The target is the HigA family addiction module antidote protein from Pseudomonadota.

Target sequence: MHMHNPAHPGEILKDWLDDLDQTIAGFADRIDVSRTTMSKIINGHSRVTADVDLRLAAALGTTEGYWLRIQTQRDLWEAKQQARPNIQRLALAA

Starting antibody Fv, with each chain numbered sequentially: VH: EVQLVESGGGLVQPGGSLRLSCAASGFSIDNTPMSWVRQAPGKGLEWVATIVGELDETYYLDSVKGRFTISRDSSKNTLYLQMNSLRAEDTAVYYCAPPIDPFLDYWGQGTLVTVSS VL: DIQMTQSPSSLSASVGDRVTITCKASQNISNMLAWYQQKPGKAPKTLIYLASILETGVPSRFSGSGSGTDFTLTISSLQPEDFATYFCLQIRKIKPTFGQGTKVEIK

Folding the sequences together gives this model.
């Protein structure tokens, strides 16, 4: 099986901000998020939260949950890179 | 139910103008970047224009830049494409859709624009 | 701008065949790729988003794989309703770009 490396939403956001001619600092100010928090998201060191997703949706006109759904795929992939415990599937009674 | 209905296509001579409309229902066109995508007869899909953000930032295919204008009217929940200086190579079915958001599978049925003498 | 190159441009296949279509991006797009199916006279329909996730209602014979620049759509056992044209689309950037399409024809 070929391994998939899904994007961190911060990478996509950075590319969008570049296309929009927005600086990270200026955009952080626009959505009232600290510049440190924005930088951490852009660099993949912090997750996009629901609060940040709603702020991005307001500013960028994205569907509420757009950035969170990208984050979810990244989160699942990252968790699978760790050792996983052996968990038995529940037996369903007929 | 989500619906996108394109209209305004037709036969036009080279150099002419048309305005396409896309009436949306079941969602707000302000809630996602909206695009026009075209398909020439027998050919593939080609992105034409996108409008995004609260300031309605716009982006265009190079060959239509300066001739086409994408816009939207939030009060009517309607997307527009103003097409000026039309050329034969603009002949296509024009779809409106939000393809940048992969979680929205909304496409209209398209409107045909034919540019010929 | 990011260019998307599909191959093959067309193929002929029989019902039951395994079909593989590839799409190559001119630069890294991570998993920001969708696959569409289009039948004649119809609007495109999403099959797969984020490179590998099936859209609701899409049969499990469709699968997508890849990340970065190289992507594959696979139909494990071709059905009569699968004869169509298939497109990839990159959505890494605000300017999305389509591959040129792959027409799957009945042999």
């Amino acid at each position: 099986m070929h391994m998939h490396n899904p994007a961190h939403p911060g990478e996509i956001l950075k590319d969008w901000l570049d296309d929009l001619d927005q600086t990270i600092a200026g955009f952080a100010d626009r959505i009232d998020v600290s510049r440190t928090t924005m930088s951490k998201i852009i660099n993949g060191h912090s997750r996009v939260t629901a609060d940040v997703d709603l702020r991005l949706a307001a500013a960028l006109g994205t569907t509420e949950g757009y950035w969170l759904r990208i984050q979810t795929q990244r989160d699942l992939w990252e968790a699978k890179q760790q050792a996983r415990p052996n968990i038995q599937r529940l037996a369903l009674a007929a | 139910e989500v619906q996108l209905v394109e209209s305004g296509g037709g036969l036009v001579q080279p150099g002419g103008s048309l305005r396409l409309s896309c009436a949306a229902s079941g969602f707000s066109i302000d809630n996602t970047p909206m695009s026009w995508v075209r398909q020439a007869p027998g050919k593939g899909l080609e992105w034409v224009a996108t409008i995004v953000g609260e300031l309605d930032e716009t982006y265009y295919l190079d060959s239509v830049k300066g001739r086409f204008t994408i816009s939207r009217d939030s009060s009517k929940n309607t997307l527009y494409l103003q097409m000026n200086s039309l050329r034969a190579e603009d002949t296509a079915v024009y779809y409106c859709a939000p393809p940048i958001d992969p979680f929205l599978d909304y496409w209209g049925q398209g409107t045909l624009v034919t540019v010929s003498s | 701008d990011i260019q998307m190159t599909q191959s093959p441009s067309s193929l002929s296949a029989s019902v039951g065949d395994r079909v593989t279509i590839t799409c190559k991006a001119s630069q890294n797009i991570s998993n920001m790729l969708a696959w569409y199916q289009q039948k004649p006279g119809k609007a495109p329909k999403t099959l797969i988003y984020l490179a590998s996730i099936l859209e609701t209602g899409v049969p499990s014979r469709f699968s997508g794989s890849g990340s970065g620049t190289d992507f594959t759509l696979t139909i494990s056992s071709l059905q009569p309703e699968d004869f169509a044209t298939y497109f990839c689309l990159q959505i890494r950037k605000i300017k999305p770009t389509f591959g040129q399409g792959t027409k799957v024809e009945i042999k």

All structures and binding outcomes described here are computed predictions, not experimental measurements.

## Variant 1

Heavy I100V in CDR-H3 and light R92N in CDR-L3 give a poorer predicted binder than the starting design, which remains the template.

Light Arg92 forms salt bridges with target Glu11 and Asp15 and rests against Ile12, whereas the short, neutral Asn only grazes that helix. Nearby, light Lys93 switches its salt bridge from target Asp19 to Asp15, and light Ile94 loses its backbone hydrogen bond to Asp19. Heavy Val100 still meets target Trp16, so the lost charge is the likelier cause, although neither mutation is isolated.

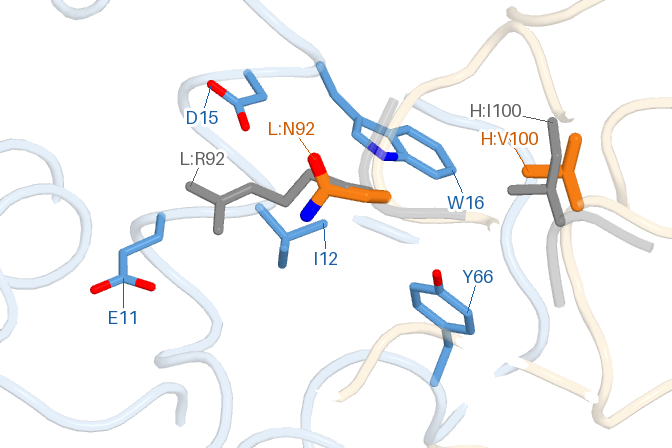
Light R92N and heavy I100V near target Glu11, Ile12, Asp15, Trp16 and Tyr66, with old side chains gray, new ones orange and target residues blue. These views use one predicted model apiece and draw its polar contacts as dashes; some don't hold up in repeat predictions, and the text doesn't count them.

## Variant 2

Heavy L55S, in CDR-H2, leaves predicted binding about the same.

The leucine only brushes target Arg30, and serine makes no lasting contact. There seems to be little to lose by shortening this side chain, and the template is kept.

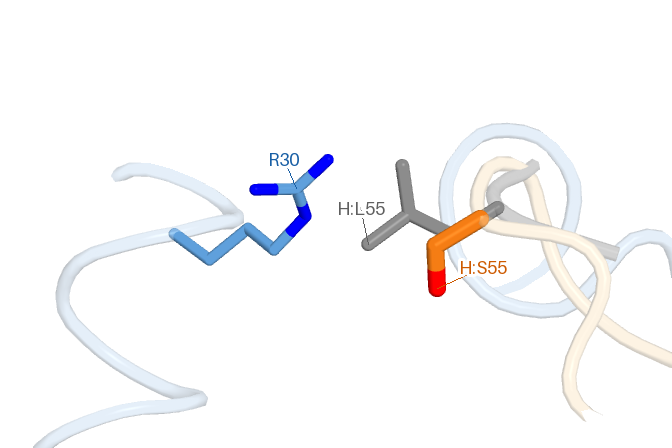
Heavy L55S beside target Arg30.

## Variant 3

With heavy G53I/F103Y, in CDR-H2 and CDR-H3, the Fv is a poorer predicted binder, and both mutations are dropped.

Heavy Gly53 shares a backbone hydrogen bond with target Leu60, which Ile53 fails to make. Heavy Glu54 also loses its backbone bond to target Ala59 and trades its salt bridge with Arg30 for a backbone bond. A branched side chain may stop the two main chains from approaching closely. Heavy Tyr103 could contribute too, since it keeps the phenylalanine's contact with target Arg69 but not with Tyr66.

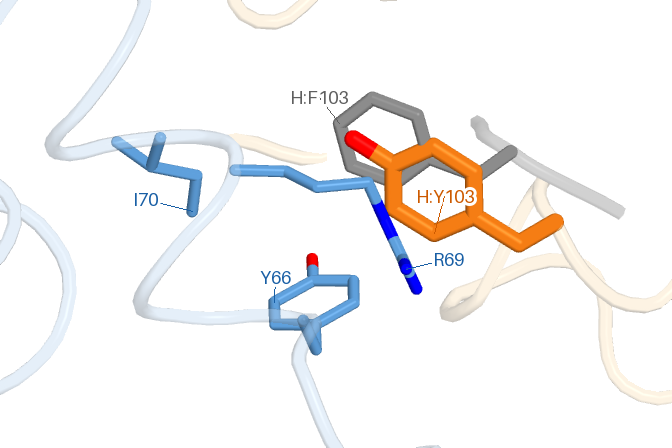
Heavy F103Y with target Tyr66, Arg69 and Ile70.

## Variant 4

Heavy F103G alone yields a comparable predicted binder, so the template is unchanged.

Removing the ring ends this residue's packing against target Tyr66 and Arg69, and no new contact replaces it. Despite its place in the interface, the phenylalanine apparently offers little net benefit.

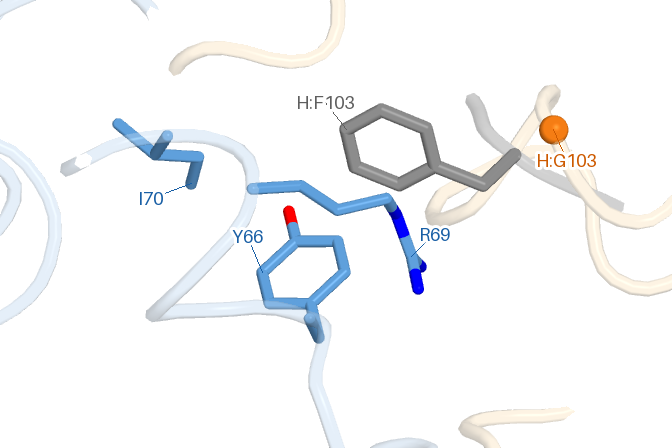
Heavy F103G next to target Tyr66, Arg69 and Ile70.

## Variant 5

Pairing heavy L55V with light S30G in CDR-L1 produces a poorer predicted binder, which is set aside.

Heavy Val55 loses the leucine's faint contact with target Arg30. Light Ser30 sits against target Ala7, while glycine only skims Asn5 and Ala7. Two salt bridges also disappear, from heavy Glu54 to target Arg30 and from light Arg92 to target Glu11. Glycine's flexibility or valine's branching may unsettle the loops, but their effects cannot be separated.

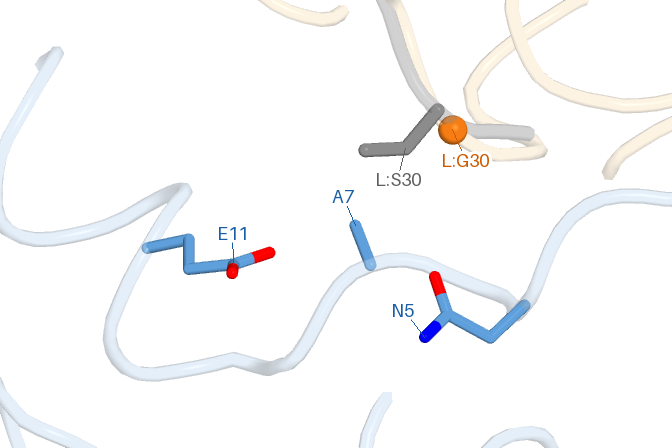
Light S30G with target Asn5, Ala7 and Glu11.

## Variant 6

Heavy I100G with light K93R is a better predicted binder and becomes the template.

Heavy Gly100 gives up the isoleucine's contact with target Trp16 and only grazes Tyr66. Meanwhile, heavy Phe103 gains contact with target Thr63, and light Tyr49 with target Arg69, suggesting that CDR-H3 settles differently. Light Arg93, like lysine, lies against target Asp15 and pairs with Asp19. Its broad guanidinium group may suit this acidic patch, but either mutation could account for the gain.

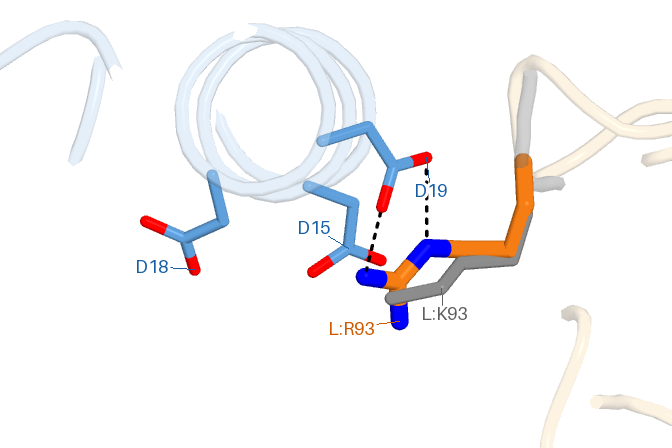
Light K93R facing target Asp15, Asp18 and Asp19.

## Variant 7

On the new template, light S30Y makes no clear difference to predicted binding and is not adopted.

Tyrosine keeps the contact with target Ala7 and extends to Pro6, while light Arg92 loses its salt bridge to target Glu11. The changes may cancel, or both may be minor.

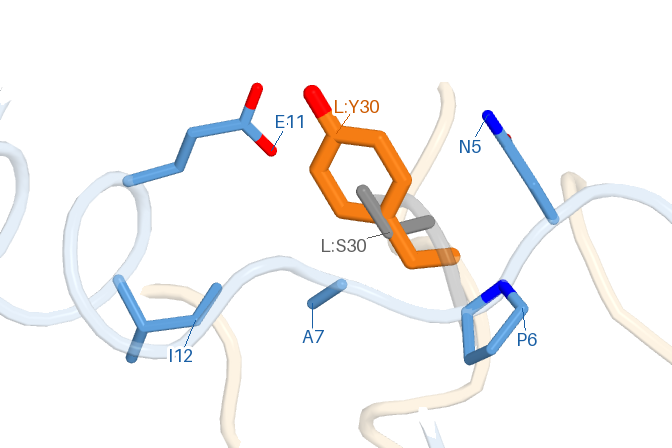
Light S30Y among target Asn5, Pro6, Ala7, Glu11 and Ile12.

## Variant 8

Light R93K/I94L, both in CDR-L3, results in a poorer predicted binder, and the template stands.

Light Lys93 retains the contacts with target Asp15 and Asp19. Light Leu94, like isoleucine, covers target Trp16, Asp19 and Leu20 and keeps its backbone bond to Asp19. The only loss is a hydrogen bond from light framework Ser67 to the backbone of target His4. The contacts do not readily explain the result, though it agrees with a preference for arginine at light 93.

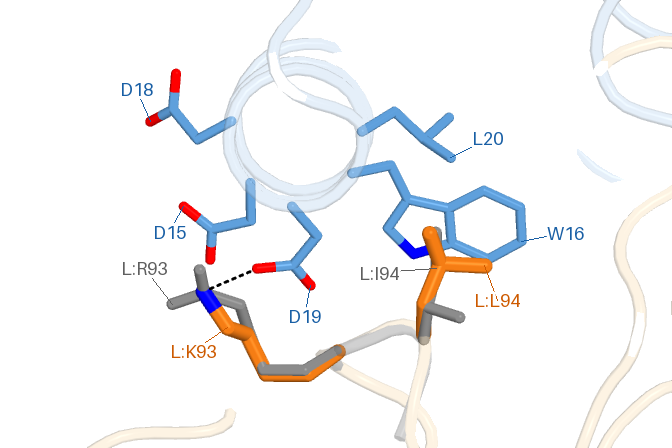
Light R93K/I94L with target Asp15, Trp16, Asp18, Asp19 and Leu20.

## Variant 9

Combining heavy F103L and light R93Y makes a far poorer predicted binder. Neither mutation is kept.

Light Tyr93 still touches target Asp15 and Asp19 but has no charge for a salt bridge, and light Arg92 loses its pairing with target Glu11. Heavy Leu103 stays against target Thr63 and Arg69 and picks up Tyr66, while heavy Pro102 and light Tyr49 lose their packing. Since heavy 103 tolerates even glycine in variant 4, the missing positive charge is the more plausible cause.

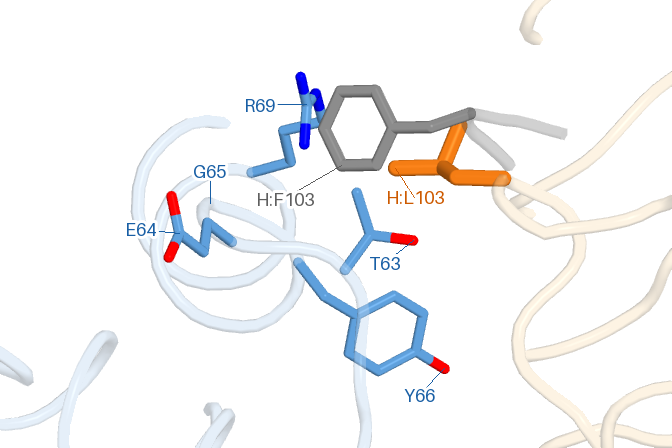
Heavy F103L near target Thr63, Glu64, Gly65, Tyr66 and Arg69.

## Variant 10

The variant carrying heavy P102I and light I94K is a much poorer predicted binder than the template and is discarded.

Light Lys94 still reaches target Trp16 and Asp19 but no longer meets Leu20, so this spot may need a hydrophobic side chain despite the acids nearby. Heavy Ile102 keeps the contact with target Tyr66, yet removes proline's constraint on CDR-H3. Either change could underlie the further losses of light Tyr49 against target Arg69 and light Arg92 against target Glu11.

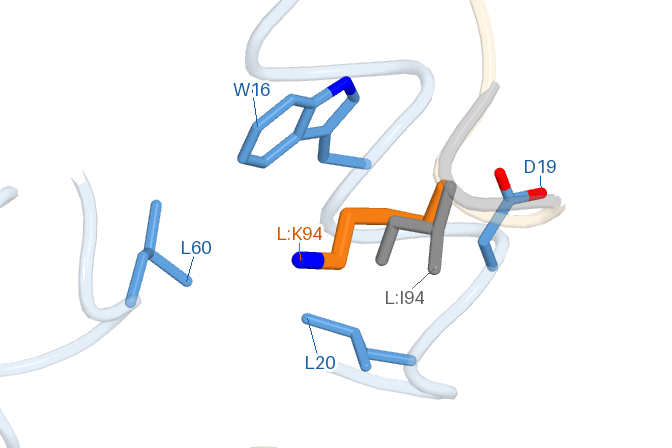
Light I94K with target Trp16, Asp19, Leu20 and Leu60.

## Variant 11

Heavy D30F in CDR-H1, together with light R92G, gives a far poorer predicted binder, which is not carried forward.

The complex cannot be modelled reliably, so its contacts are unknown. In the template, heavy Asp30 only brushes target Gly61. Light Arg92 does much more, pairing with target Glu11 and Asp15, leaning on Ile12 and making a backbone hydrogen bond to Trp16. Losing the arginine is the likelier explanation, though the added phenylalanine may also do harm.

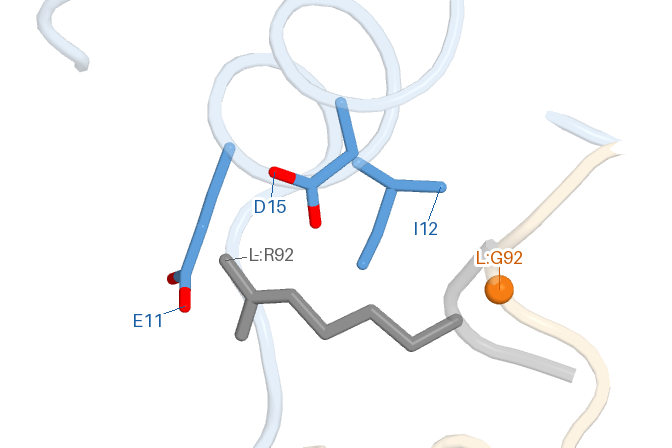
Light R92G with target Glu11, Ile12 and Asp15.

## Variant 12

Predicted binding holds about level with heavy E57R in CDR-H2 and light R92K, and the template is retained.

Light Lys92 preserves both salt bridges to target Glu11 and Asp15, while losing the contacts with Ile12 and Trp16. Heavy Arg57 still lies on target Leu20 and adds a hydrogen bond to its backbone and a salt bridge to Asp21. Light Ser30 gains a hydrogen bond to target Glu11. Set beside the Asn and Gly variants, this suggests that charge is what counts at light 92, although the new contacts could mask a cost.

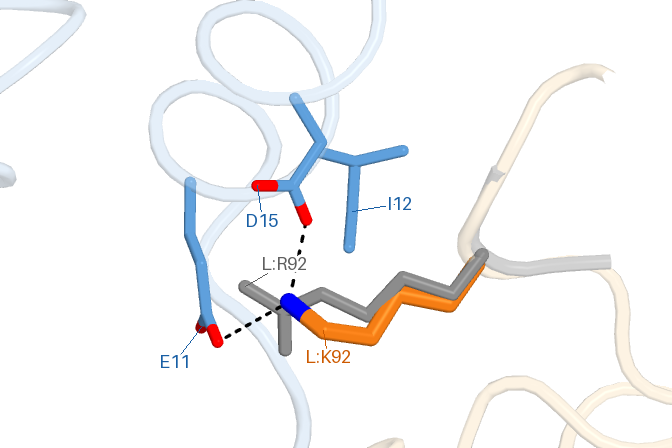
Light R92K facing target Glu11, Ile12 and Asp15.

## Variant 13

The single CDR-H1 mutation heavy P33L makes a better predicted binder, which takes over as the template.

Leucine keeps the contact with target Trp16, packs against Gly61 and forms a backbone hydrogen bond with it. Proline has no amide hydrogen to donate, so the substitution plausibly supplies both a donor and greater hydrophobic reach. Heavy Val52, Leu55 and Phe103 gain contacts with target Leu60, Arg30 and Glu64 respectively, while heavy Pro102 leaves target Tyr66.

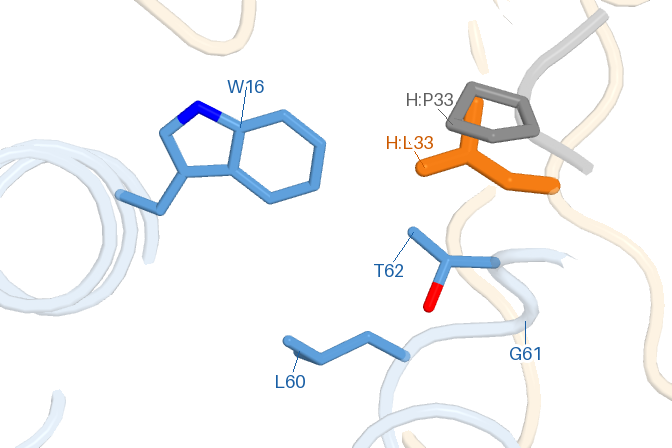
Heavy P33L beside target Trp16, Leu60, Gly61 and Thr62.

## Variant 14

Heavy D30S is neither a better nor a poorer predicted binder, and aspartate stays.

Neither side chain makes a stable contact with the target, which probably explains why removing the charge has so little effect.

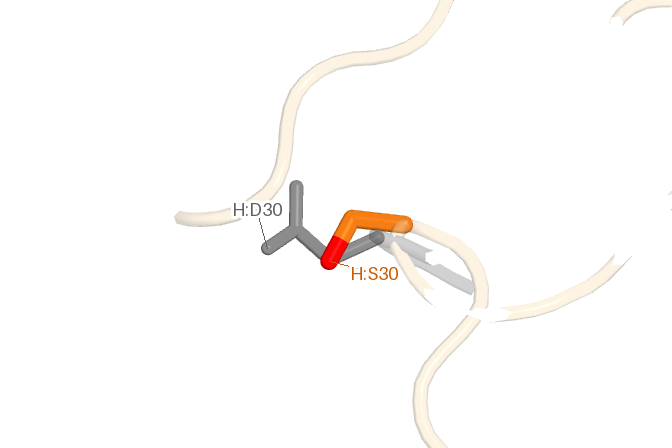
Heavy D30S, with no target residue close enough to be drawn.

## Variant 15

Heavy N31R in CDR-H1 plus light I94L gives a predicted binder on a par with the template, which is kept.

Heavy Arg31, like asparagine, only skims target Ala57 and Gly61. Light Leu94 reproduces the isoleucine's contacts, and the sole loss is between heavy Phe103 and target Glu64. Leucine thus looks acceptable at light 94. That points toward light R93K as the cost in variant 8, though the template and partner mutation differ.

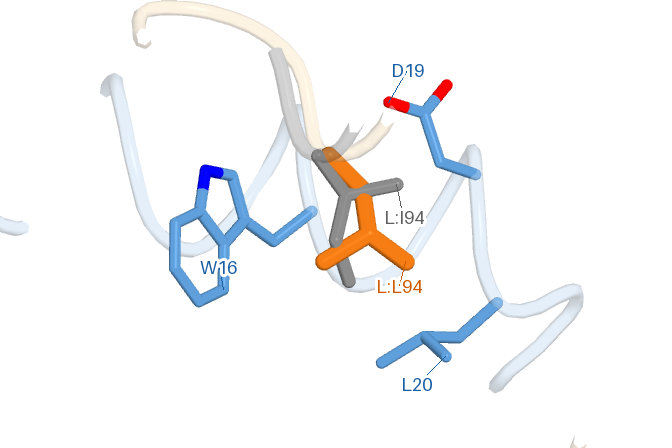
Light I94L against target Trp16, Asp19 and Leu20.

## Variant 16

Introducing heavy N31P and the framework mutation light Y49N leaves predicted binding essentially unchanged. Neither is adopted.

Heavy Pro31 remains a marginal contact. Light Asn49 loses the tyrosine's hydrogen bond and packing with target Arg69, but light Glu55 forms a salt bridge to that residue. Heavy Pro102 and light Met32 also gain contacts with target Tyr66 and Ala7 respectively. Target Arg69 seems able to accept different partners.

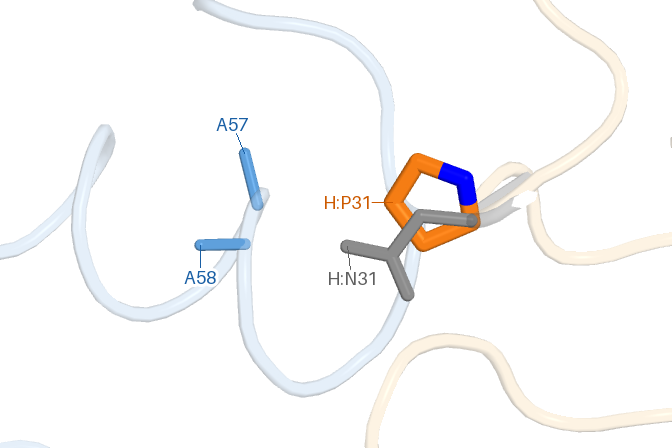
Heavy N31P near target Ala57 and Ala58.

## Variant 17

Heavy F103G and light S30Y together yield a better predicted binder, and both enter the template.

Light Tyr30 spreads over target Ala7, Glu11 and Ile12, where serine meets only Ala7. Light Met32 gains contact with target Ala7 and light Arg93 adds a salt bridge to target Asp15, while light Arg92 leaves target Ile12. Heavy Gly103 gives up most of the ring's contact with target Thr63, Glu64, Gly65 and Arg69, and light Tyr49 loses its hydrogen bond to Arg69.

Each mutation is neutral alone on an earlier template. Less bulk in CDR-H3 may let the light chain seat more favorably, but the gain could depend on the pairing, on the changed template, or on both.

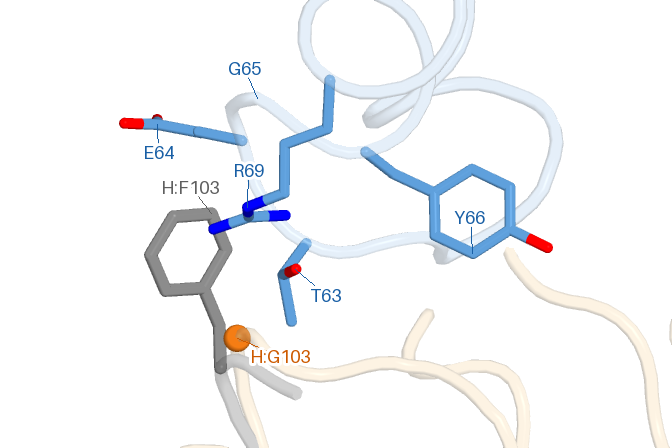
Heavy F103G with target Thr63, Glu64, Gly65, Tyr66 and Arg69.

## Variant 18

With heavy Y59D in CDR-H2 and light I91T in CDR-L3, the Fv is a similar predicted binder, and the template stays.

Heavy Asp59 loses the tyrosine's contact with target Leu20. Light Thr91, like isoleucine, only grazes target Ile12, Trp16 and Tyr66. Heavy Glu54 stops packing against target Ala59, while heavy Asp101 gains a salt bridge to target Arg69 that may offset the losses.

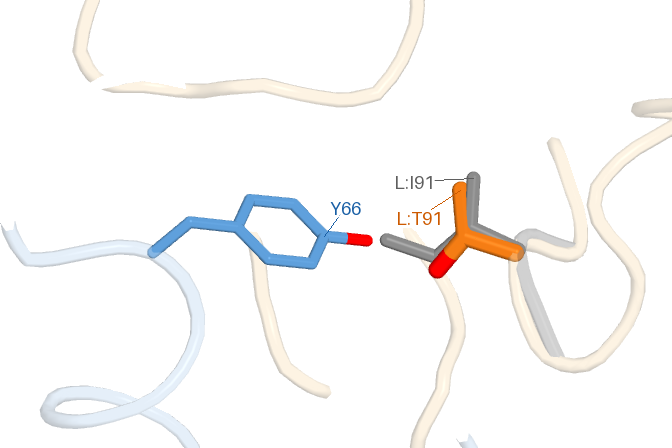
Light I91T beside target Tyr66.

## The final design

The best design is variant 17, which carries heavy P33L/I100G/F103G and light S30Y/K93R. It is a far better predicted binder than the starting Fv, and its interface is modelled with confidence.

Final sequence: VH: EVQLVESGGGLVQPGGSLRLSCAASGFSIDNTLMSWVRQAPGKGLEWVATIVGELDETYYLDSVKGRFTISRDSSKNTLYLQMNSLRAEDTAVYYCAPPGDPGLDYWGQGTLVTVSS VL: DIQMTQSPSSLSASVGDRVTITCKASQNIYNMLAWYQQKPGKAPKTLIYLASILETGVPSRFSGSGSGTDFTLTISSLQPEDFATYFCLQIRRIKPTFGQGTKVEIK

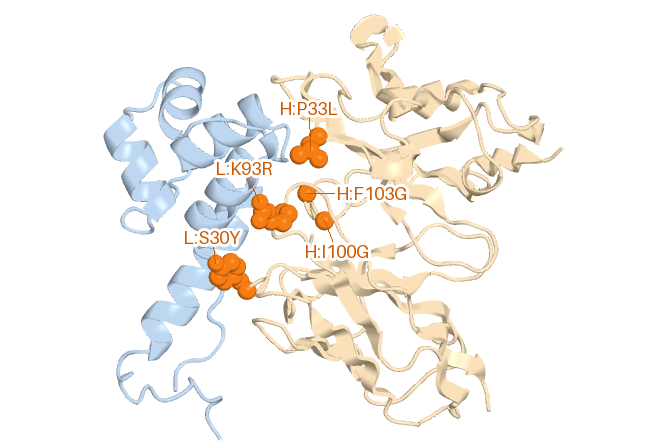
The whole final complex, with the target pale blue, the binder pale orange and side chains that differ from the start as orange spheres.

## What the target wants

The predictions favor positive charge in CDR-L3, facing the target helix that bears Glu11, Asp15 and Asp19. Light 92 takes arginine or probably lysine, and light 93 appears to prefer arginine. The salt bridge to target Glu11 seems dispensable, as the final design lacks it. Light 94 suits isoleucine or leucine over target Trp16 and Leu20.

On the heavy chain, the models favor close backbone pairing, with Leu33, Gly53 and Glu54 bonded to target Gly61, Leu60 and Ala59 respectively. Leucine at heavy 33 is the only gain traced to a single mutation. Heavy Asp101 anchors CDR-H3 at target Thr63 and Tyr66, and bulk appears unnecessary at heavy 100 and 103. Glycines there, like light Tyr30 over target Ala7, Glu11 and Ile12, show predicted gains only in combination with another mutation.

The changes to avoid are uncharged residues at light 92 or 93, lysine at light 94 and bulk at heavy 53. Glycine at light 30 and replacement of heavy Pro102 also call for caution. Each of these warnings is inferred from paired mutations, so the partner may share responsibility for the poorer predicted binding.